Biochemist: The target is a Bacteroidota protein annotated as the ferredoxin subunit of a nitrite reductase or ring-hydroxylating dioxygenase, possibly just one domain of it: MKQILASFCLLLLLSCSGDDSTNNCNYLLNVGVNTTINLNLPQFSQLMFTSNSVYIPNQGNAGIIVINAGTGLYAWDAADPNHQLTNCSLLTIEGANGKCGCSDENEYSLFTGLSVNNPLPCALKAYRVTPLSNNQYSITN

The starting design is a 67-residue minibinder: QSARRAYRELYRENEREIRRKAREYYRAQGYSREEVREEIRYNLRKMRRLFRRHRRILVARYLARQQ

Predicted structure:
């Protein structure tokens, strides 16, 4: 009985709070992204200017938001990473922030990808931005 | 190298690029010289606000870029 009880307690210790809620950011899918944007086109031209951002539909989970942060272009999945993907999960651009359309009203800095109001476990899903020639940029994962 | 110098260098770099890009882009759109100046002023105000709010991360990223 003592050895069985000790083994049971040891098994419980092995299963200790291994839930890393900060690293369990699995609500979003790893959708392949490989697209090119051209800042000379009217759709993307505001990205020439620091602090401006654009929304690119039909990429990633809910589209992609790109911002010119002054140190470079940063690309984020437009889906709120902190809950199940639904129709309201689309982040809308509000200044330098993206705001979830759900009742939670989660809000993220497009500058950092981090929540701005309440601490949340998941940052925005990032994509790689690579400068090309002629004001073009690739966005990939 | 001081954080103040790095911030000023990044600020000036972005200001120059805003002025240059706005002139090229809005002139091609048929904006008058006065209209271009207004667009530059608007964009510089937005940048100034953003830079002030995010000074620390901007400096860190700028310094990392130089390595």
């Amino acid at each position: 009985m003592k050895q069985i009880l000790a083994s049971f307690c040891l098994l419980l210790l092995l299963s200790c709070s291994g839930d890393d809620s900060t690293n369990n950011c699995n609500y979003l899918l790893n959708v392949g992204v490989n697209t090119t944007i051209n800042l000379n086109l009217p759709q993307f031209s505001q990205l020439m200017f620091t602090s401006n951002s654009v929304y690119i539909p039909n990429q990633g989970n809910a589209g992609i938001i790109v911002i010119n942060a002054g140190t470079g272009l940063y690309a984020w999945d437009a889906a709120d990473p902190n809950h199940q993907l639904t129709n309201c999960s689309l982040l809308t651009i509000e200044g330098a922030n993206g705001k979830c359309g759900c009742s939670d009203e989660n809000e993220y800095s497009l500058f950092t990808g981090l929540s701005v109001n309440n601490p949340l476990p998941c940052a925005l899903k990032a994509y790689r931005v690579t400068p090309l020639s002629n004001n073009q940029y690739s966005i990939t994962n | 190298q001081s954080a103040r110098r790095a911030y000023r260098e990044l600020y000036r770099e972005n200001e120059r690029e805003i002025r240059r890009k706005a002139r090229e882009y809005y002139r091609a759109q048929g904006y008058s010289r006065e209209e271009v100046r207004e667009e530059i002023r608007y964009n510089l105000r937005k940048m100034r606000r953003l830079f002030r709010r995010h000074r620390r991360i901007l400096v860190a990223r700028y310094l990392a870029r130089q390595q």

Where do they meet?

Structural biologist: Two binder helices lie across a patch made largely of target loops, including Phe49, Thr50, Gly70, Thr71 and Phe111. All structures and binding outcomes here are predicted from modelled complexes, not measured.

Biochemist: What happens with A22S/R61A?

Structural biologist: Binder Ala22 grazes target Phe49, while Arg61 rests against the target's Thr71 and Tyr74 and hydrogen-bonds to its Phe111 backbone. The modelled interface deteriorates sharply, leaving no reliable placement for the binder. Losing arginine's reach may matter, but neither replacement is tested alone.

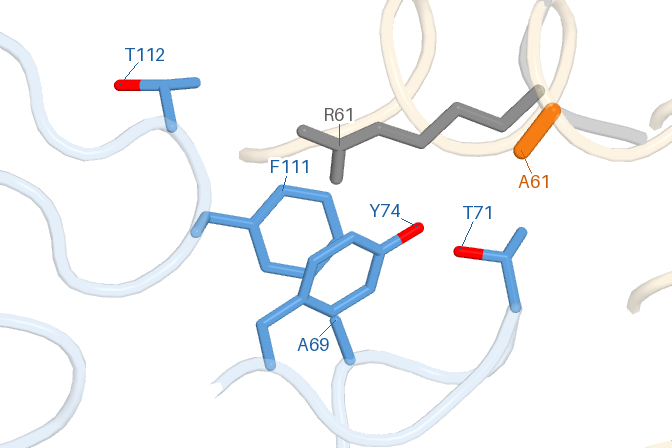
R61A on the parent's pose, with the old side chain gray, the new one orange and target residues, including Thr71, Tyr74 and Phe111, blue. Throughout, dashed lines are the polar contacts of just the one model drawn; the text follows the consensus of the predictions, so the two can differ.

Biochemist: And A22F/K46Y/L58F?

Structural biologist: Besides changing Ala22, this replaces Lys46, which hydrogen-bonds to target Asn52, and Leu58, which meets target Phe111. The modelled interface deteriorates greatly and the pose becomes uncertain. Three new rings may crowd the fit.

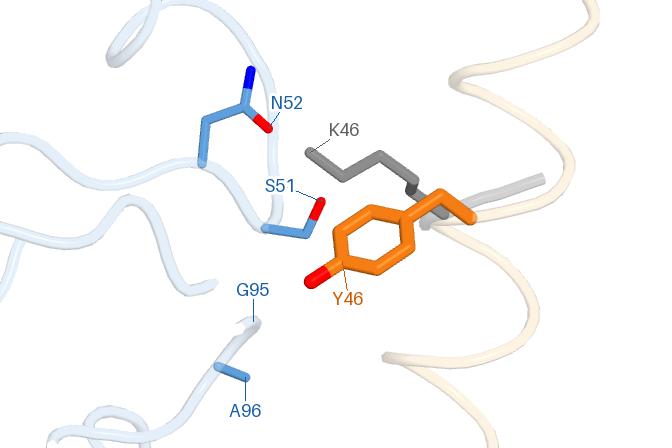
K46Y on the parent's pose, near target Ser51 and Asn52.

Biochemist: What about L58V/R61I/R65H?

Structural biologist: Leu58 and Arg61 both reach target Phe111, and Arg65 brushes target Thr71. There is a large deterioration, with no dependable pose. The shorter, branched residues perhaps cannot span those gaps.

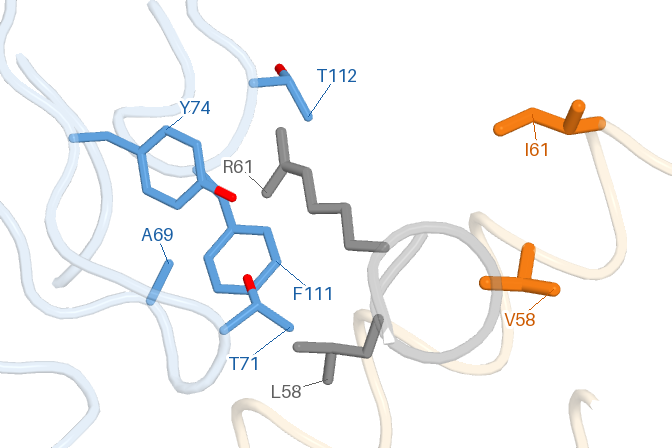
R61I/L58V on the parent's pose, near target Thr71, Tyr74 and Phe111.

Biochemist: How does N14R/N43F/K46Q fare?

Structural biologist: Asn14 hydrogen-bonds to the target's Thr50 and Gly70 backbone, Asn43 skims its Phe49 and Asn52, and Lys46 bonds to that same Asn52. The modelled interface deteriorates severely. No clear pose emerges, possibly because those hydrogen bonds need particular side-chain lengths.

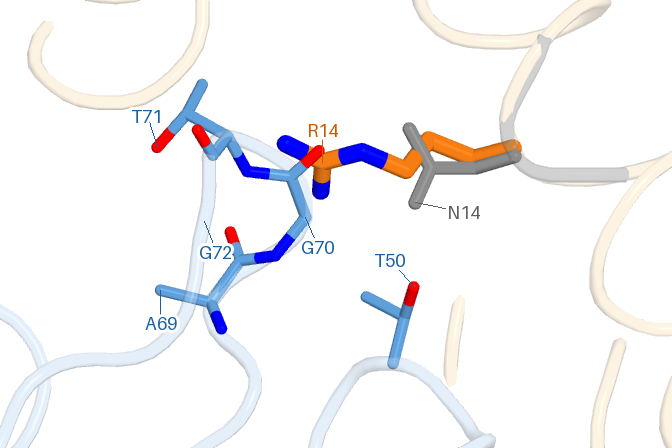
N14R on the parent's pose, near target Thr50 and Gly70.

Biochemist: And the A22S/L58A/R65P mutant?

Structural biologist: Ala22 and Arg65 touch the target only lightly, whereas Leu58 lies against its Phe111. Deterioration is again large and placement unreliable. Alanine offers less nonpolar surface and proline disrupts helices, so either could contribute.

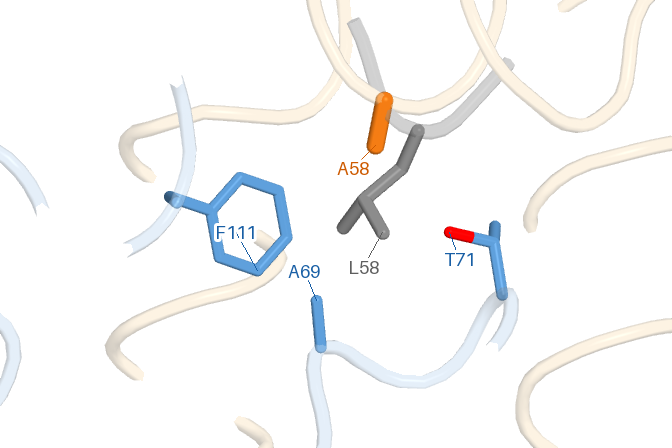
L58A on the parent's pose, near target Phe111.

Biochemist: What does N14D/R61K/Y62F do?

Structural biologist: Asn14 and Arg61 both hydrogen-bond to target backbone, and Tyr62 grazes target Thr71. The modelled interface deteriorates steeply, without a trustworthy pose. The loss may reflect hydrogen-bond donors, which aspartate's side chain lacks and lysine presents differently.

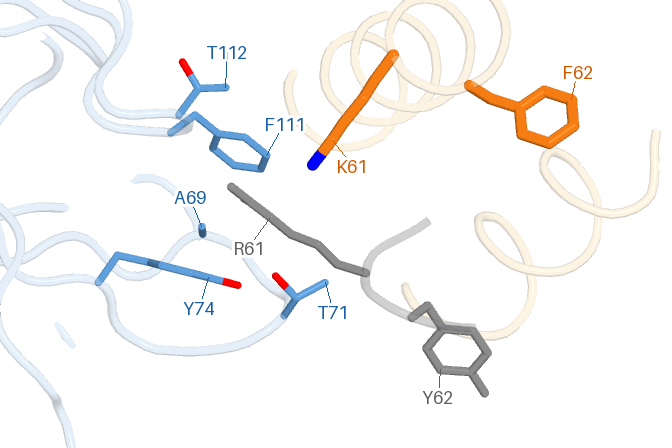
R61K/Y62F on the parent's pose, near target Thr71, Tyr74 and Phe111.

Biochemist: What of A22E/I57A/Y62P?

Structural biologist: Ala22 and Tyr62 skim target Phe49 and Thr71 respectively, while Ile57 has no lasting contact. A large deterioration follows, leaving the pose unresolved. A charge beside the target's ring and a proline within the binder's helix are both plausible causes.

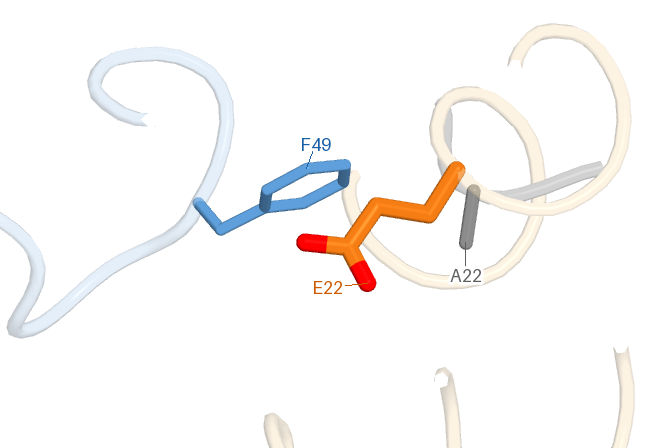
A22E on the parent's pose, near target Phe49.

Biochemist: And L10Q/R61E/Y62H?

Structural biologist: All three original residues touch target Thr71, Tyr62 only faintly. The modelled interface deteriorates greatly, with no settled placement. Replacing leucine with a polar residue and reversing a charge may disturb that cluster.

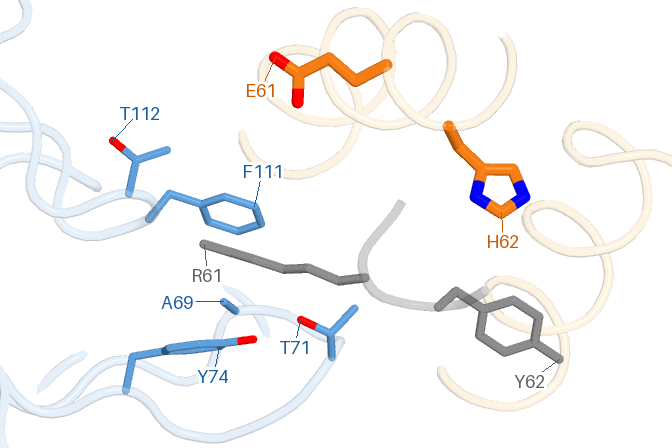
R61E/Y62H on the parent's pose, near target Thr71 and Tyr74.

Biochemist: How about K21R/A22V/L50Y?

Structural biologist: Lys21 bonds to the backbone of target Met48 and, more closely than Ala22, meets target Phe49. Leu50 sits against target Ser51, Ala96 and Phe111. The modelled interface deteriorates sharply and the pose is doubtful, perhaps because the larger side chains fit poorly.

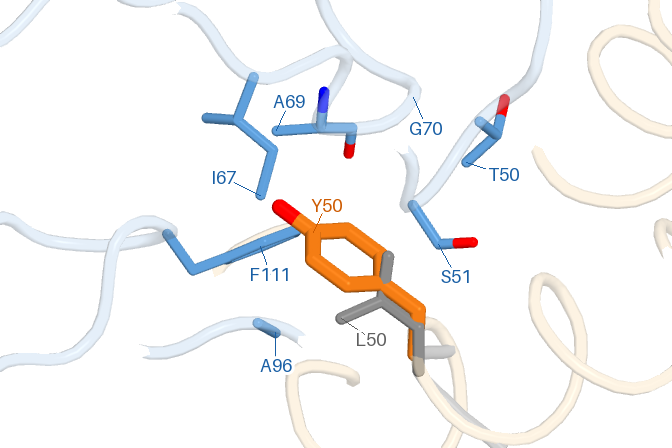
L50Y on the parent's pose, near target Ser51, Ala96 and Phe111.

Biochemist: What comes of A22G/K46R?

Structural biologist: These positions supply the light touch on target Phe49 and the bond to target Asn52. Deterioration is severe, with no reliable pose. Glycine may loosen the helix, and arginine may not reproduce lysine's geometry.

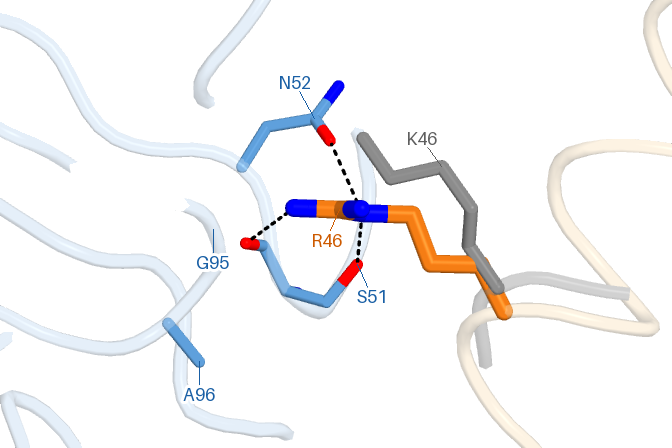
K46R near target Ser51 and Asn52.

Biochemist: And E17N/V36I/E38A?

Structural biologist: None of those binder residues contacts the target consistently. The modelled interface improves, and this mutant replaces the starting design as the parent sequence. The new residues make no steady contacts either, and Lys21 loses its bond to target Met48 and its contact with target Phe49. The contacts do not explain the gain.

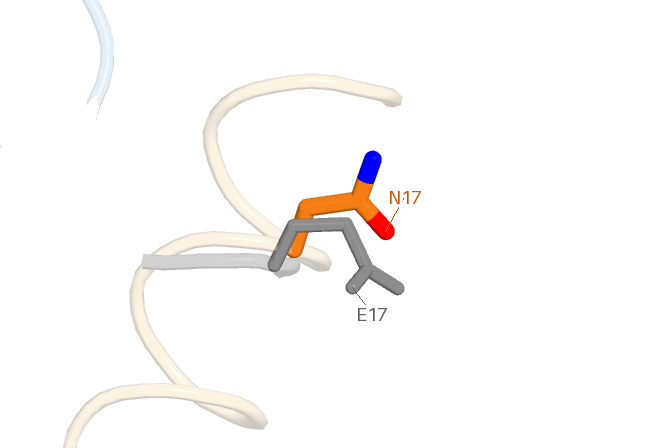
E17N, with no target residue close enough to draw.

Biochemist: What does K46H/L50Y/R65Y do to that parent sequence?

Structural biologist: Lys46 bonds to target Asn52, Leu50 now meets target Ser51, Ala69 and Phe111, and Arg65 brushes target Thr71. The modelled interface deteriorates greatly, leaving placement uncertain. Tyrosine at binder position 50 is again a suspect, though histidine may also fall short of Asn52.

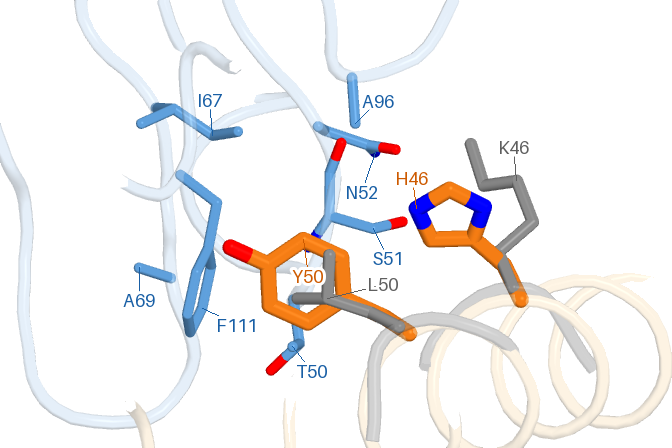
L50Y/K46H on the parent's pose, near target Ser51, Asn52 and Phe111.

Biochemist: And N43Q/L50F?

Structural biologist: In this parent sequence Asn43 rests on target Phe49, and Leu50 on target Ser51, Ala69 and Phe111. The modelled interface improves greatly, so both replacements carry forward. Gln43 keeps the Phe49 contact, while Phe50 retains leucine's partners and adds target Thr50 and Ala96. Elsewhere, Tyr25 gains target Asn40 but loses its hydrogen bond to target Ser45, and Arg61 leaves target Tyr74. Phenylalanine probably fills its patch better than leucine, without tyrosine's hydroxyl to accommodate, but Gln43 may share the credit.

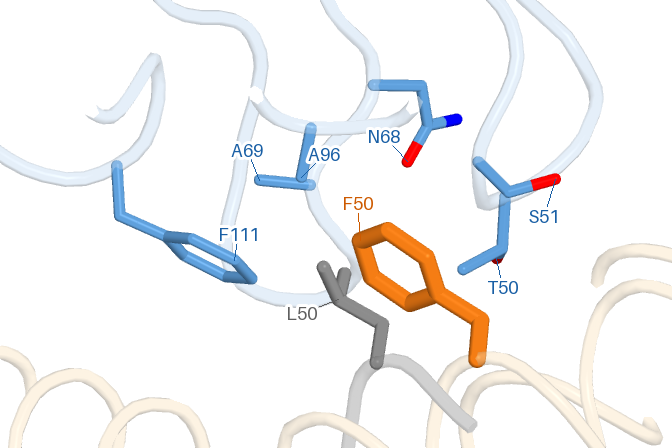
L50F near target Thr50, Ser51, Ala69, Ala96 and Phe111.

Biochemist: How does I18L/K21I compare?

Structural biologist: Ile18 lies against target Phe49, and Lys21 against target Met48. The modelled interface deteriorates sharply. Both contacts survive and Ile21 also reaches Phe49, but binder Phe50 loses target Ala96. A small shift of the binder is possible, though the contacts hardly explain so large a loss.

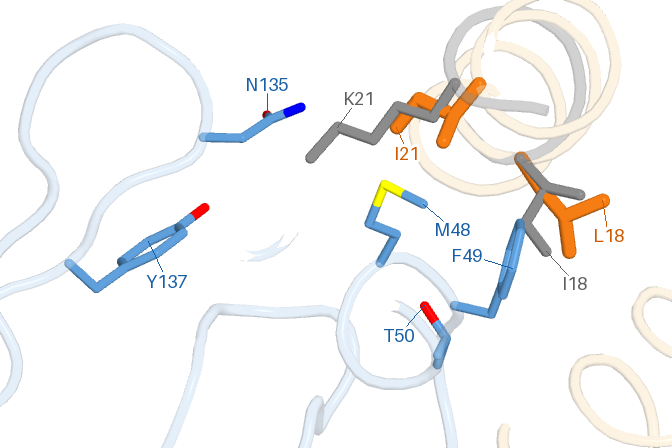
K21I/I18L near target Met48 and Phe49.

Biochemist: What about M47N/I57H?

Structural biologist: Met47 covers target Thr50, and Ile57 now touches target Phe111. Here the modelled interface deteriorates, though less severely. His57 keeps its partner, but Asn47 scarcely reaches Thr50, suggesting that methionine's long nonpolar chain is useful.

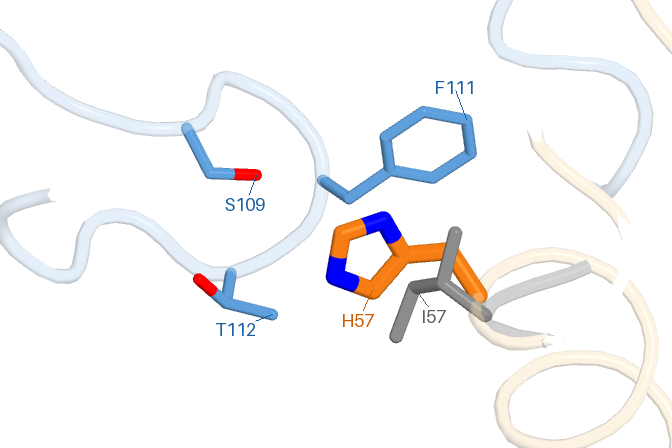
I57H near target Ser109, Phe111 and Thr112.

Biochemist: And A22V/K46I/R61A?

Structural biologist: Ala22 now sits against target Phe49, Lys46 bonds to target Asn52, and Arg61 meets target Thr71. The deterioration is large. Val22 and Ala61 keep those partners, but Ile46 loses the hydrogen bond and only grazes target Thr50 and Ser51. Binder Ile18 and Tyr26 also leave Phe49, perhaps displaced by the bulkier valine.

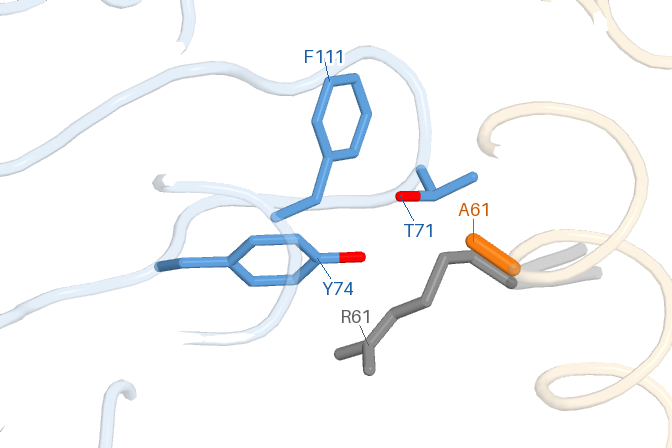
R61A near target Thr71, Tyr74 and Phe111.

Biochemist: What happens with Y26W/H54F?

Structural biologist: Tyr26 contacts target Phe49, and His54 meets target Ala96 and Phe111. The modelled interface deteriorates greatly. Phe54 keeps both partners and Arg61 gains target Tyr74 and Phe111, yet Trp26 only skims Phe49 and binder Phe50 loses Ala96. The larger rings may upset neighbouring packing.

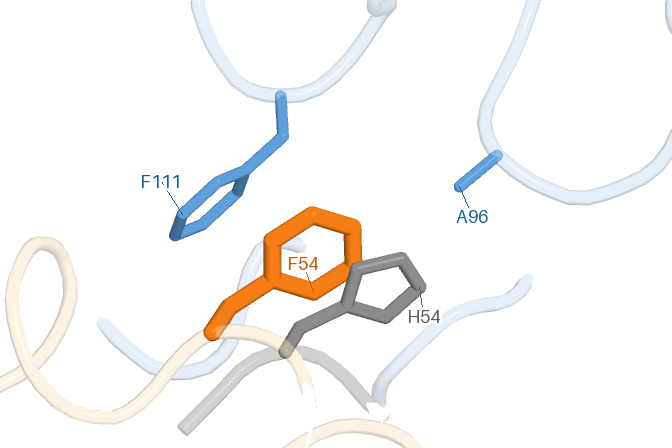
H54F near target Ala96 and Phe111.

Biochemist: Which design is best overall?

Structural biologist: The one carrying E17N/V36I/E38A/N43Q/L50F, whose modelled interface is confidently predicted and greatly improved over the start: QSARRAYRELYRENERNIRRKAREYYRAQGYSREEIRAEIRYQLRKMRRFFRRHRRILVARYLARQQ

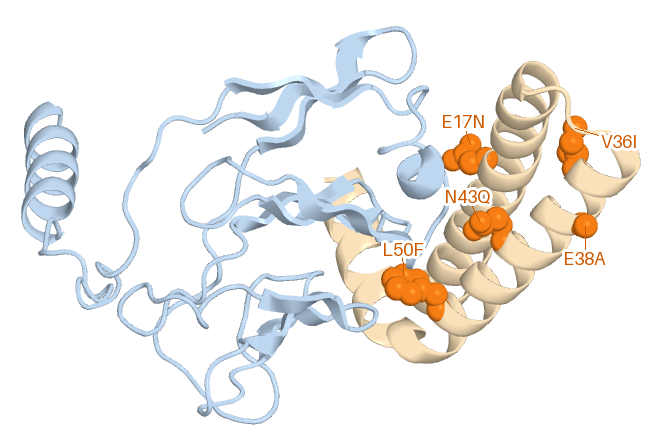
The final complex, with the target pale blue, the binder pale orange and the side chains that differ from the start as orange spheres.

Biochemist: So what does this target want from a binder?

Structural biologist: The predictions favor close packing around two target rings. Phe49 is met by binder Ile18, a small Ala22, aromatic Tyr26 and Gln43. Phe111 is met by binder Phe50, His54 and the aliphatic Ile57 and Leu58. Between them, the models favor Asn14 hydrogen-bonding to target Thr50 and Gly70, Lys46 bonding to target Asn52, and a long, nonpolar Met47 over Thr50. At the edges, Lys21 and Tyr25 cover target Met48, while Leu10, Arg61 and Arg65 engage target Thr71.

The predictions disfavor mutants with helix prolines, tyrosine at binder position 50, larger rings at 26 and 54, or replacements of Asn14, Ala22, Lys46 or Arg61. Every mutant combines replacements, so these individual preferences remain inferences.